Mutating a nanobody against the regulatory protein BlaI

The target is the regulatory protein BlaI from Phycisphaerae.

Target sequence: MPRKQSQKENSRPSELELQVLSVLWDKGPASVRDVMNSLPDGKQRAYTSVLSVMQVMEKKRLLTHTRQGNTHIYKPTKPRRAVVDPLMKRLASNIFNGSKVSMVQSLLGSEKLTDAELAKLEQLIESKKK

Starting nanobody sequence: QVQLVESGGGLVQAGGSLRLSCAASGFTFSDNAMGWYRQAPGKEREFVAAISSDGDVTYYADSVKGRFTISRDNAKNTVYLQMNSLKPEDTAVYYCAVAVPDERRGGGYDNYWGQGTQVTVSS

Predicted structure:
Amino acid sequence: MPRKQSQKENSRPSELELQVLSVLWDKGPASVRDVMNSLPDGKQRAYTSVLSVMQVMEKKRLLTHTRQGNTHIYKPTKPRRAVVDPLMKRLASNIFNGSKVSMVQSLLGSEKLTDAELAKLEQLIESKKK
Amino acid sequence: QVQLVESGGGLVQAGGSLRLSCAASGFTFSDNAMGWYRQAPGKEREFVAAISSDGDVTYYADSVKGRFTISRDNAKNTVYLQMNSLKPEDTAVYYCAVAVPDERRGGGYDNYWGQGTQVTVSS
């Protein structure tokens, strides 16, 4: 049975759409070709595939474009936190019982931090004291 | 269920023109970007041109810019490639392509190809 067209939750970006957004947030407005060459997972994809993803994202109002000569230049319509914060809130609520500490513990348990990263985290924790 | 059927290939003299057509079925044509690719004997398949679902965005390989024009007719579920000023190096099998969204979460897009149509440019 084919999947039906969506509720408003279907505006939530897929994994590939998040990679496209990540490129555009980090590198600024870019062409389909530039995005294709910069995807974080390093997988080669056909131009047509990346164009299709970015067209869908534009219909979802995640991207907009302008013309520069014969090239379309895409940019995100939303800042990073506007996309990421709802995902993080959902993860906290659904998997970590609303516990921010449990999320941080899980992250630290799966990764080794450099001394520089630890210093930055300590600084951040100090800044949050009330 | 996705079907792409190319036609319009043939033998043509250098400097001549051909128009390729690709009839598409098994997906919502008007929602998807379409592309043309080609493969010469002994070479890897290479990108030629792409067109967005509404036709507003086109993109061409450098080797064909100014000579080839991609277009689409969404009422007929057909994508076209007008090839002008043909050169012997344009000799290849030309493939129509579509990337259709993967229904599974996090999957991306699946690429589909037609059977191809042969274009041979003689000098």

Every structure here is predicted, and every judgment about binding is drawn from those predictions, with nothing measured.

Round 1 makes the mutation S30R in the nanobody's CDR1 (residues are numbered sequentially along each chain), and it comes out about level with the starting design in the prediction. Binder Ser30 only grazes target Lys59. The arginine variant cannot be placed on the target with confidence, so what the longer, positive side chain does is unknown. The starting design remains the running best.

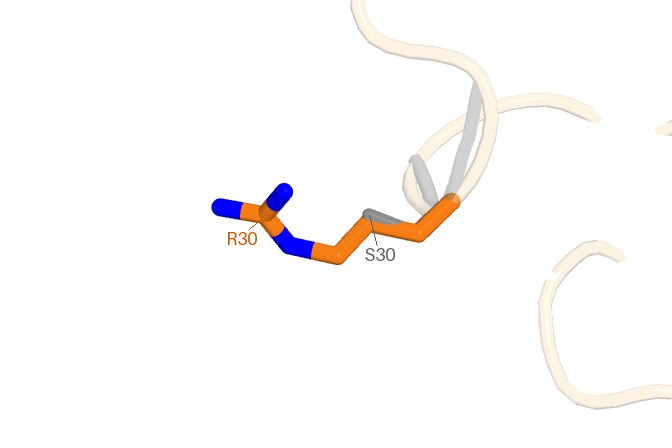
S30R, with the variant laid onto the earlier design's pose and no target residue near enough to draw; close-ups show the old side chain in gray, the new one in orange and target residues in blue. Only one of the repeated predictions is pictured each time, with dashes for its possible hydrogen bonds; the text goes by what most predictions agree on, which may be fewer bonds.

Round 2 tries V57I in CDR2, and the calculation has no real preference between it and the running best. Binder Val57 rests against target His72. Isoleucine keeps the branched, hydrophobic character and adds a carbon, but the variant's pose is too uncertain to show whether the contact survives. Valine stays.

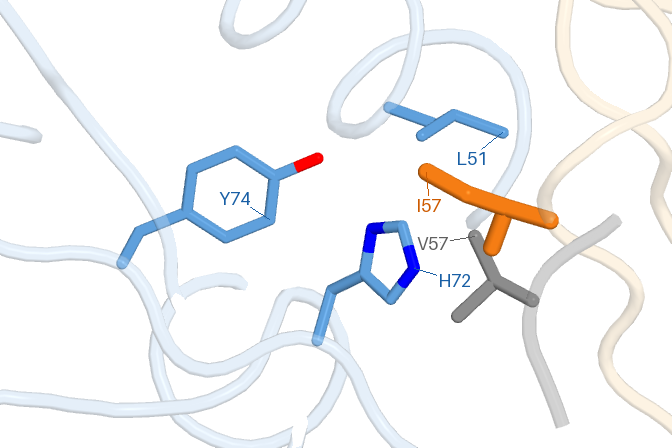
V57I, with target Leu51, His72 and Tyr74.

In round 3, G35N in CDR1 is disfavored by the calculation. Binder Gly35 lies just within reach of target Thr48, and the variant has no reliable pose. Glycine has no side chain, so one possible reading is that this spot lacks the room or the hydrogen-bond partners for an amide. The mutation is dropped.

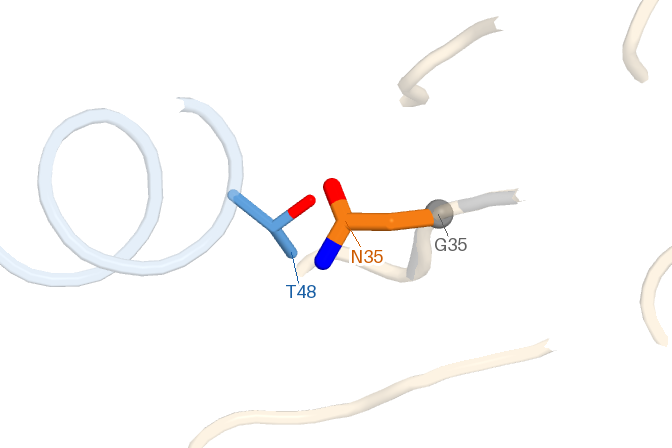
G35N beside target Thr48, with the variant laid onto the earlier design's pose.

Round 4 brings S52L in CDR2, which comes out behind the running best in the prediction. Binder Ser52 lightly brushes target Leu51 and Gln55. A leucine might seem a natural partner for the target's leucine, but no trustworthy pose emerges to show such a pairing. The extra bulk or the loss of the hydroxyl may be the cost, and serine is kept.

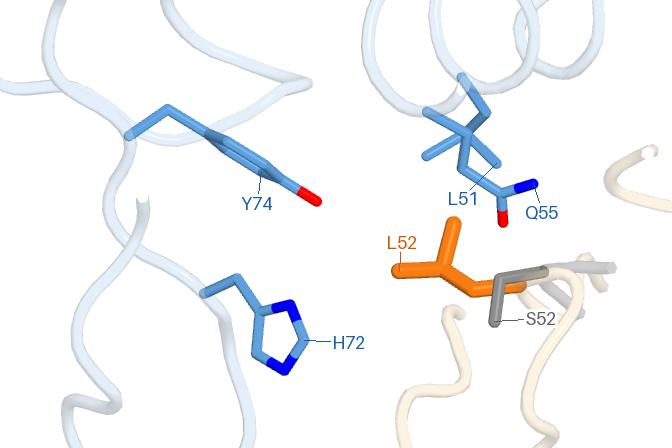
S52L, with target Leu51, Gln55, His72 and Tyr74.

Round 5 tests V57P, and by the score it roughly ties with the running best. Proline replaces the binder valine that leans on target His72 with a ring that restricts the backbone and removes its amide hydrogen. The variant's placement is uncertain, so its contacts cannot explain why this matters so little. It is not carried forward.

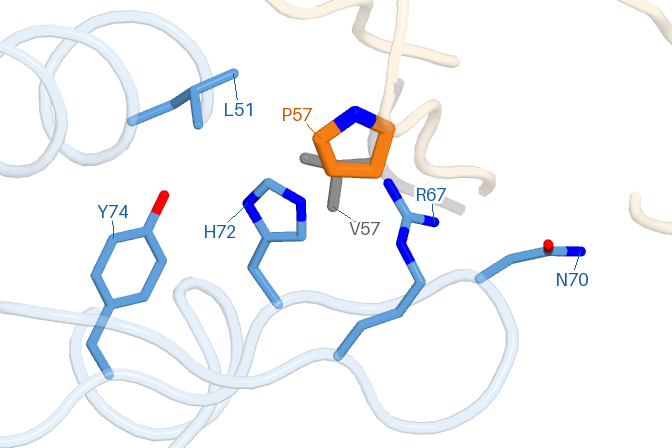
V57P, with target Leu51, Arg67, Asn70, His72 and Tyr74.

The mutation in round 6 is S52F, and it is inferior by the score. The binder serine's glancing contact with target Leu51 and Gln55 gives way to an aromatic ring whose position cannot be predicted reliably. Leucine and phenylalanine have now both fallen behind here, which suggests that the site suits a small or polar residue better than a large hydrophobic one. The running best is unchanged.

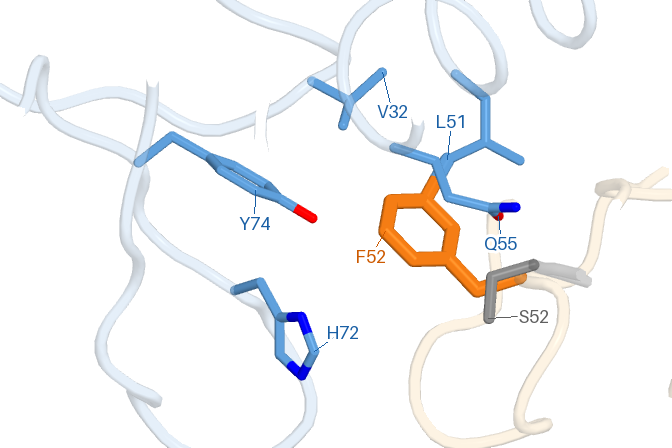
S52F, with target Val32, Leu51, Gln55, His72 and Tyr74.

Round 7 moves to CDR3 with R104A, which leaves the prediction about where it was. Neither binder Arg104 nor the alanine holds a consistent contact with the target. That a long, charged side chain can be removed with so little effect fits a position outside the working interface. Arginine is retained.

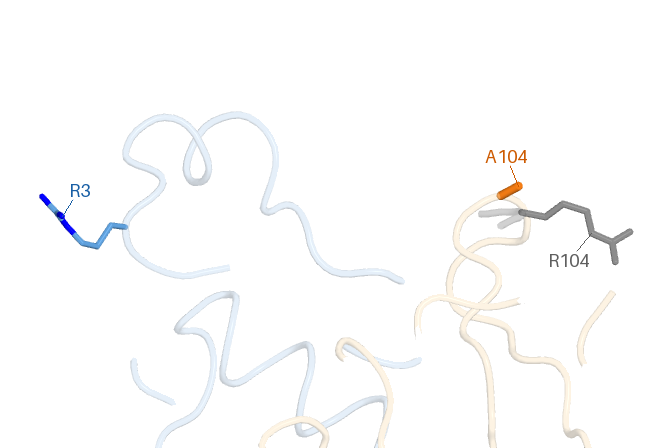
R104A, with target Arg3.

In round 8, Y59R in CDR2 comes out behind in the prediction. Binder Tyr59 hydrogen-bonds to target Arg33 and lies against target Tyr47. The variant yields no dependable pose, but the chemistry suggests a reason: the mutation removes the tyrosine that makes those contacts and puts a positive charge near a target arginine, where repulsion is likely. It is discarded.

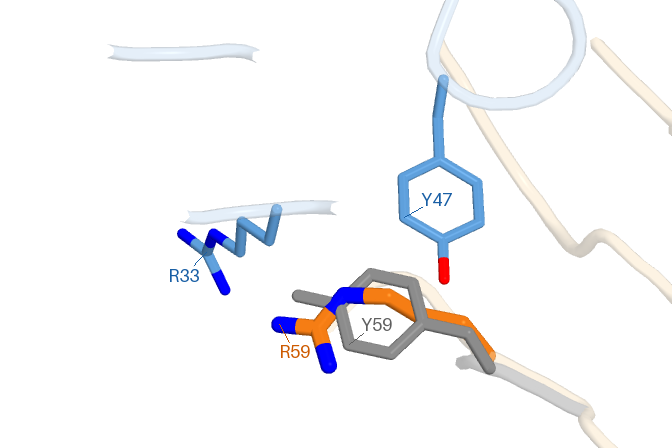
Y59R, with target Arg33 and Tyr47.

Round 9 makes M34H in CDR1, and the calculation treats it as about equal to the running best. Binder Met34 only skims target Thr48, and histidine does the same. This side chain usually points into a nanobody's own core, which may be why a more polar one changes little at the interface. Methionine stays.

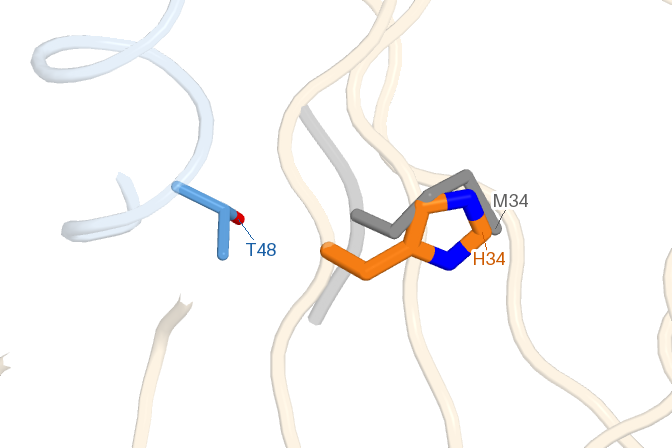
M34H, with target Thr48.

Round 10 introduces N111D in CDR3, with no appreciable change by the score. Binder Asn111 hydrogen-bonds to target Ser49, and aspartate preserves the bond. The two side chains are similar in shape and both can accept a hydrogen bond from a hydroxyl, so the added charge appears to offer nothing extra. The starting design is still the running best.

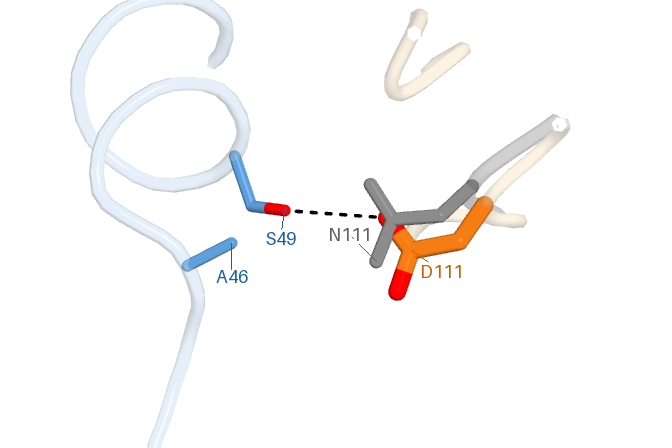
N111D, with target Ala46 and Ser49.

In round 11, Y59D is favored by the calculation. Where binder Tyr59 made a hydrogen bond to target Arg33, Asp59 forms a salt bridge. It also stays in close contact with target Tyr47 and adds a hydrogen bond to it. Elsewhere, binder Tyr37 gains a hydrogen bond to the backbone of target Tyr47, and the backbone of binder Tyr60 gains one to target Arg33, while the salt bridge between binder Asp31 and target Lys59 is lost.

With arginine behind and aspartate ahead at the same position, charge complementarity with target Arg33 is the likely explanation. Y59D is carried forward in the new running best.

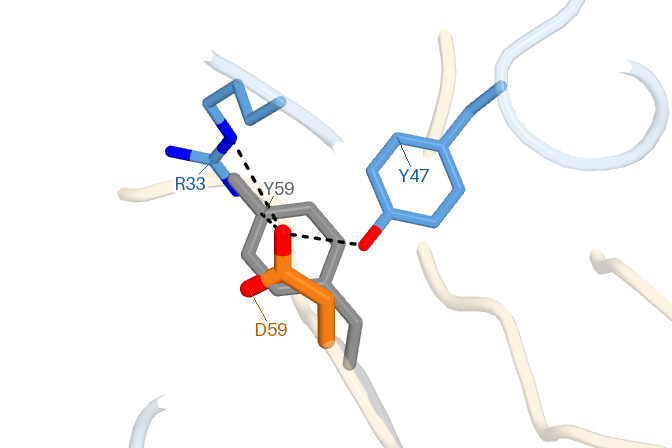
Y59D, with target Arg33 and Tyr47.

Round 12 adds A97K at the base of CDR3, and the result is inferior by the score to the running best. Binder Ala97 scarcely reaches target Thr48, whereas lysine lies against target Ala46 and hydrogen-bonds to target Ser49. Binder Asp31 recovers its salt bridge with target Lys59, binder Tyr37 meets target Ala46, and binder Ala99 gains a backbone hydrogen bond to target Ser52.

These added contacts do not explain the outcome. Perhaps partly burying a positive charge without an acidic partner costs more than they return. The mutation is left out.

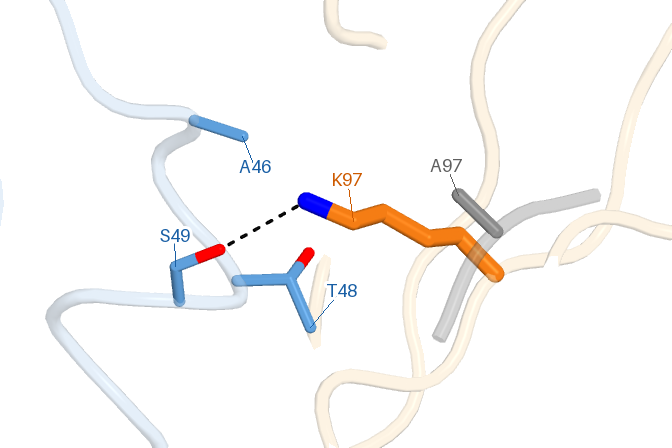
A97K, with target Ala46, Thr48 and Ser49.

Round 13 tries A97M, which comes out ahead in the prediction. Binder Met97 settles against target Thr48, which alanine hardly reached, and the nanobody shifts its pose. Binder Tyr37 now presses on target Ala46 and Thr48, and the salt bridge from binder Asp31 to target Lys59 returns.

Methionine is long and flexible like lysine but uncharged, so it plausibly fills the space without the cost of stripping water from a charge. The restored salt bridge also appeared with lysine, so it is unlikely to explain the gain by itself. The running best now carries Y59D and A97M.

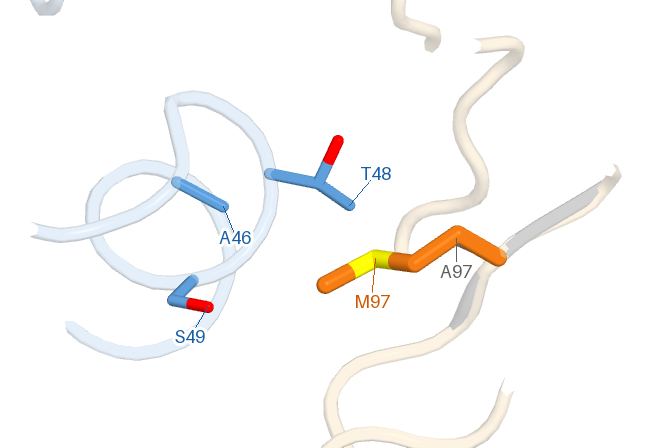
A97M, with target Ala46, Thr48 and Ser49 and the old binder laid onto the new pose.

In round 14, A99D in CDR3 is strongly disfavored by the calculation. In the running best, binder Ala99 sits against target Ser49 and makes a backbone hydrogen bond to target Ser52. Aspartate still touches target Ser49 and now hydrogen-bonds to it, but the backbone bond disappears and the pose shifts. Binder Asn111 loses its own hydrogen bond to target Ser49, and binder Tyr37 loses its packing against target Thr48.

New contacts of binder Ser52 with target Gln55 and of binder Val57 with target Leu51 evidently do not compensate. A reasonable inference is that the carboxylate competes for the target's Ser49 and disturbs a close fit suited to a small, neutral residue. Alanine is kept.

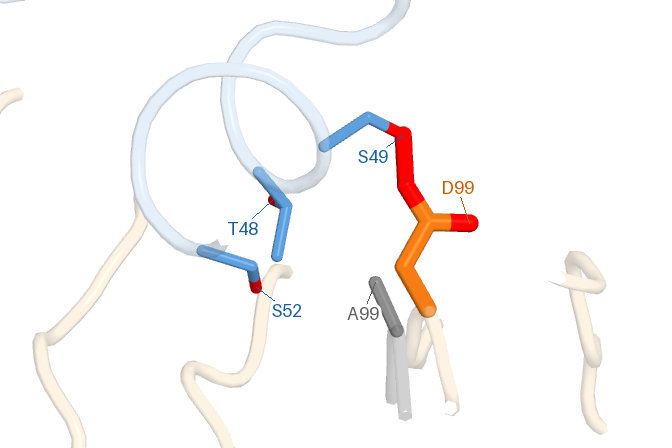
A99D, with target Thr48, Ser49 and Ser52.

Round 15 makes V57A, and it is superior by the score to the running best. Binder Ala57 keeps the contact that valine had with target His72, and the new interactions come from its neighbors. Binder Asp56 now rests against target Arg67, and binder Thr58 forms a backbone-to-backbone hydrogen bond with target Asn70.

The smaller side chain may let this stretch of CDR2 draw closer to the target. That would fit the lack of gain from the larger isoleucine and proline, although those were tried before Y59D and A97M were in place. V57A is carried forward.

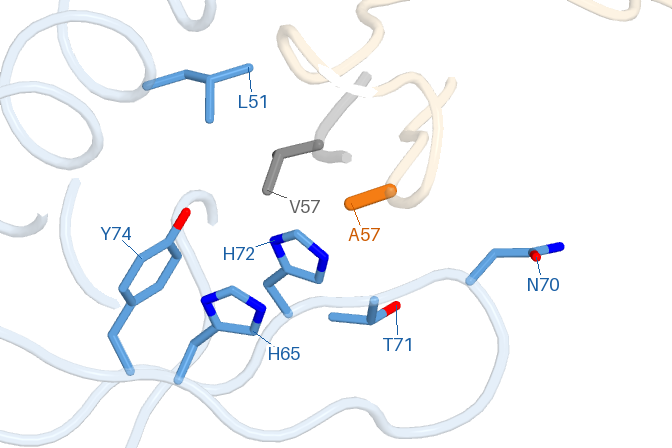
V57A, with target Leu51, His65, Asn70, Thr71, His72 and Tyr74.

The best design overall combines V57A, Y59D and A97M. It comes out far ahead of the starting design in the prediction, and its interface is modelled with confidence.

Final nanobody sequence: QVQLVESGGGLVQAGGSLRLSCAASGFTFSDNAMGWYRQAPGKEREFVAAISSDGDATDYADSVKGRFTISRDNAKNTVYLQMNSLKPEDTAVYYCMVAVPDERRGGGYDNYWGQGTQVTVSS

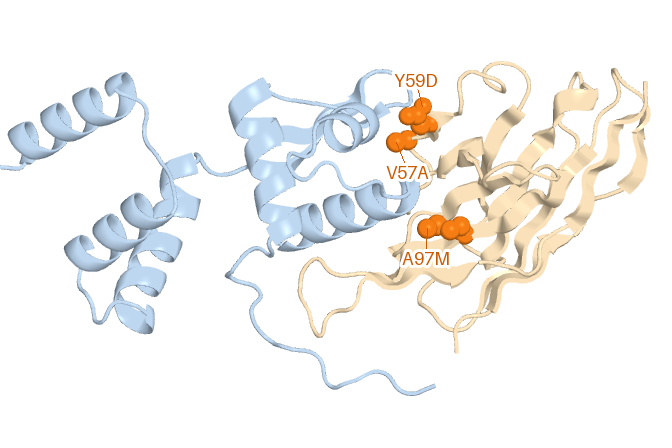
The whole final complex, with the target in pale blue, the binder in pale orange and the side chains that differ from the start as orange spheres.

The predictions favor a binder that covers the helical target surface from Tyr47 to Lys59 with mostly uncharged side chains. Framework residues take part: binder Tyr37 uses its ring and hydroxyl to pack against target Ala46 and Thr48 and hydrogen-bond to the latter, while binder Phe47 joins Ala50 of CDR2 against target Tyr47. Binder position 97 does best with a long, neutral methionine against target Thr48, and position 99 with a small alanine beside target Ser49 and Ser52. At binder position 111, either asparagine or aspartate supplies a hydrogen bond to target Ser49. Further along the helix, binder Ala33, Tyr109 and Pro101 cover target Leu51, Val53 and Val56 respectively, and binder Ser53 makes a backbone hydrogen bond to target Gln55, though no mutation tests these positions or the framework ones.

Around that patch, the predictions favor an acidic side chain at binder position 59, facing target Arg33, and binder Asp31 pairs with target Lys59 in the same way. They also favor a small residue at binder position 57 against target His72, with the neighboring backbone close enough to bond to target Asn70. The binder changes they disfavor are a positive charge at 59 or 97, a bulky hydrophobic residue at 52, asparagine in place of Gly35 and, most strongly, aspartate at 99.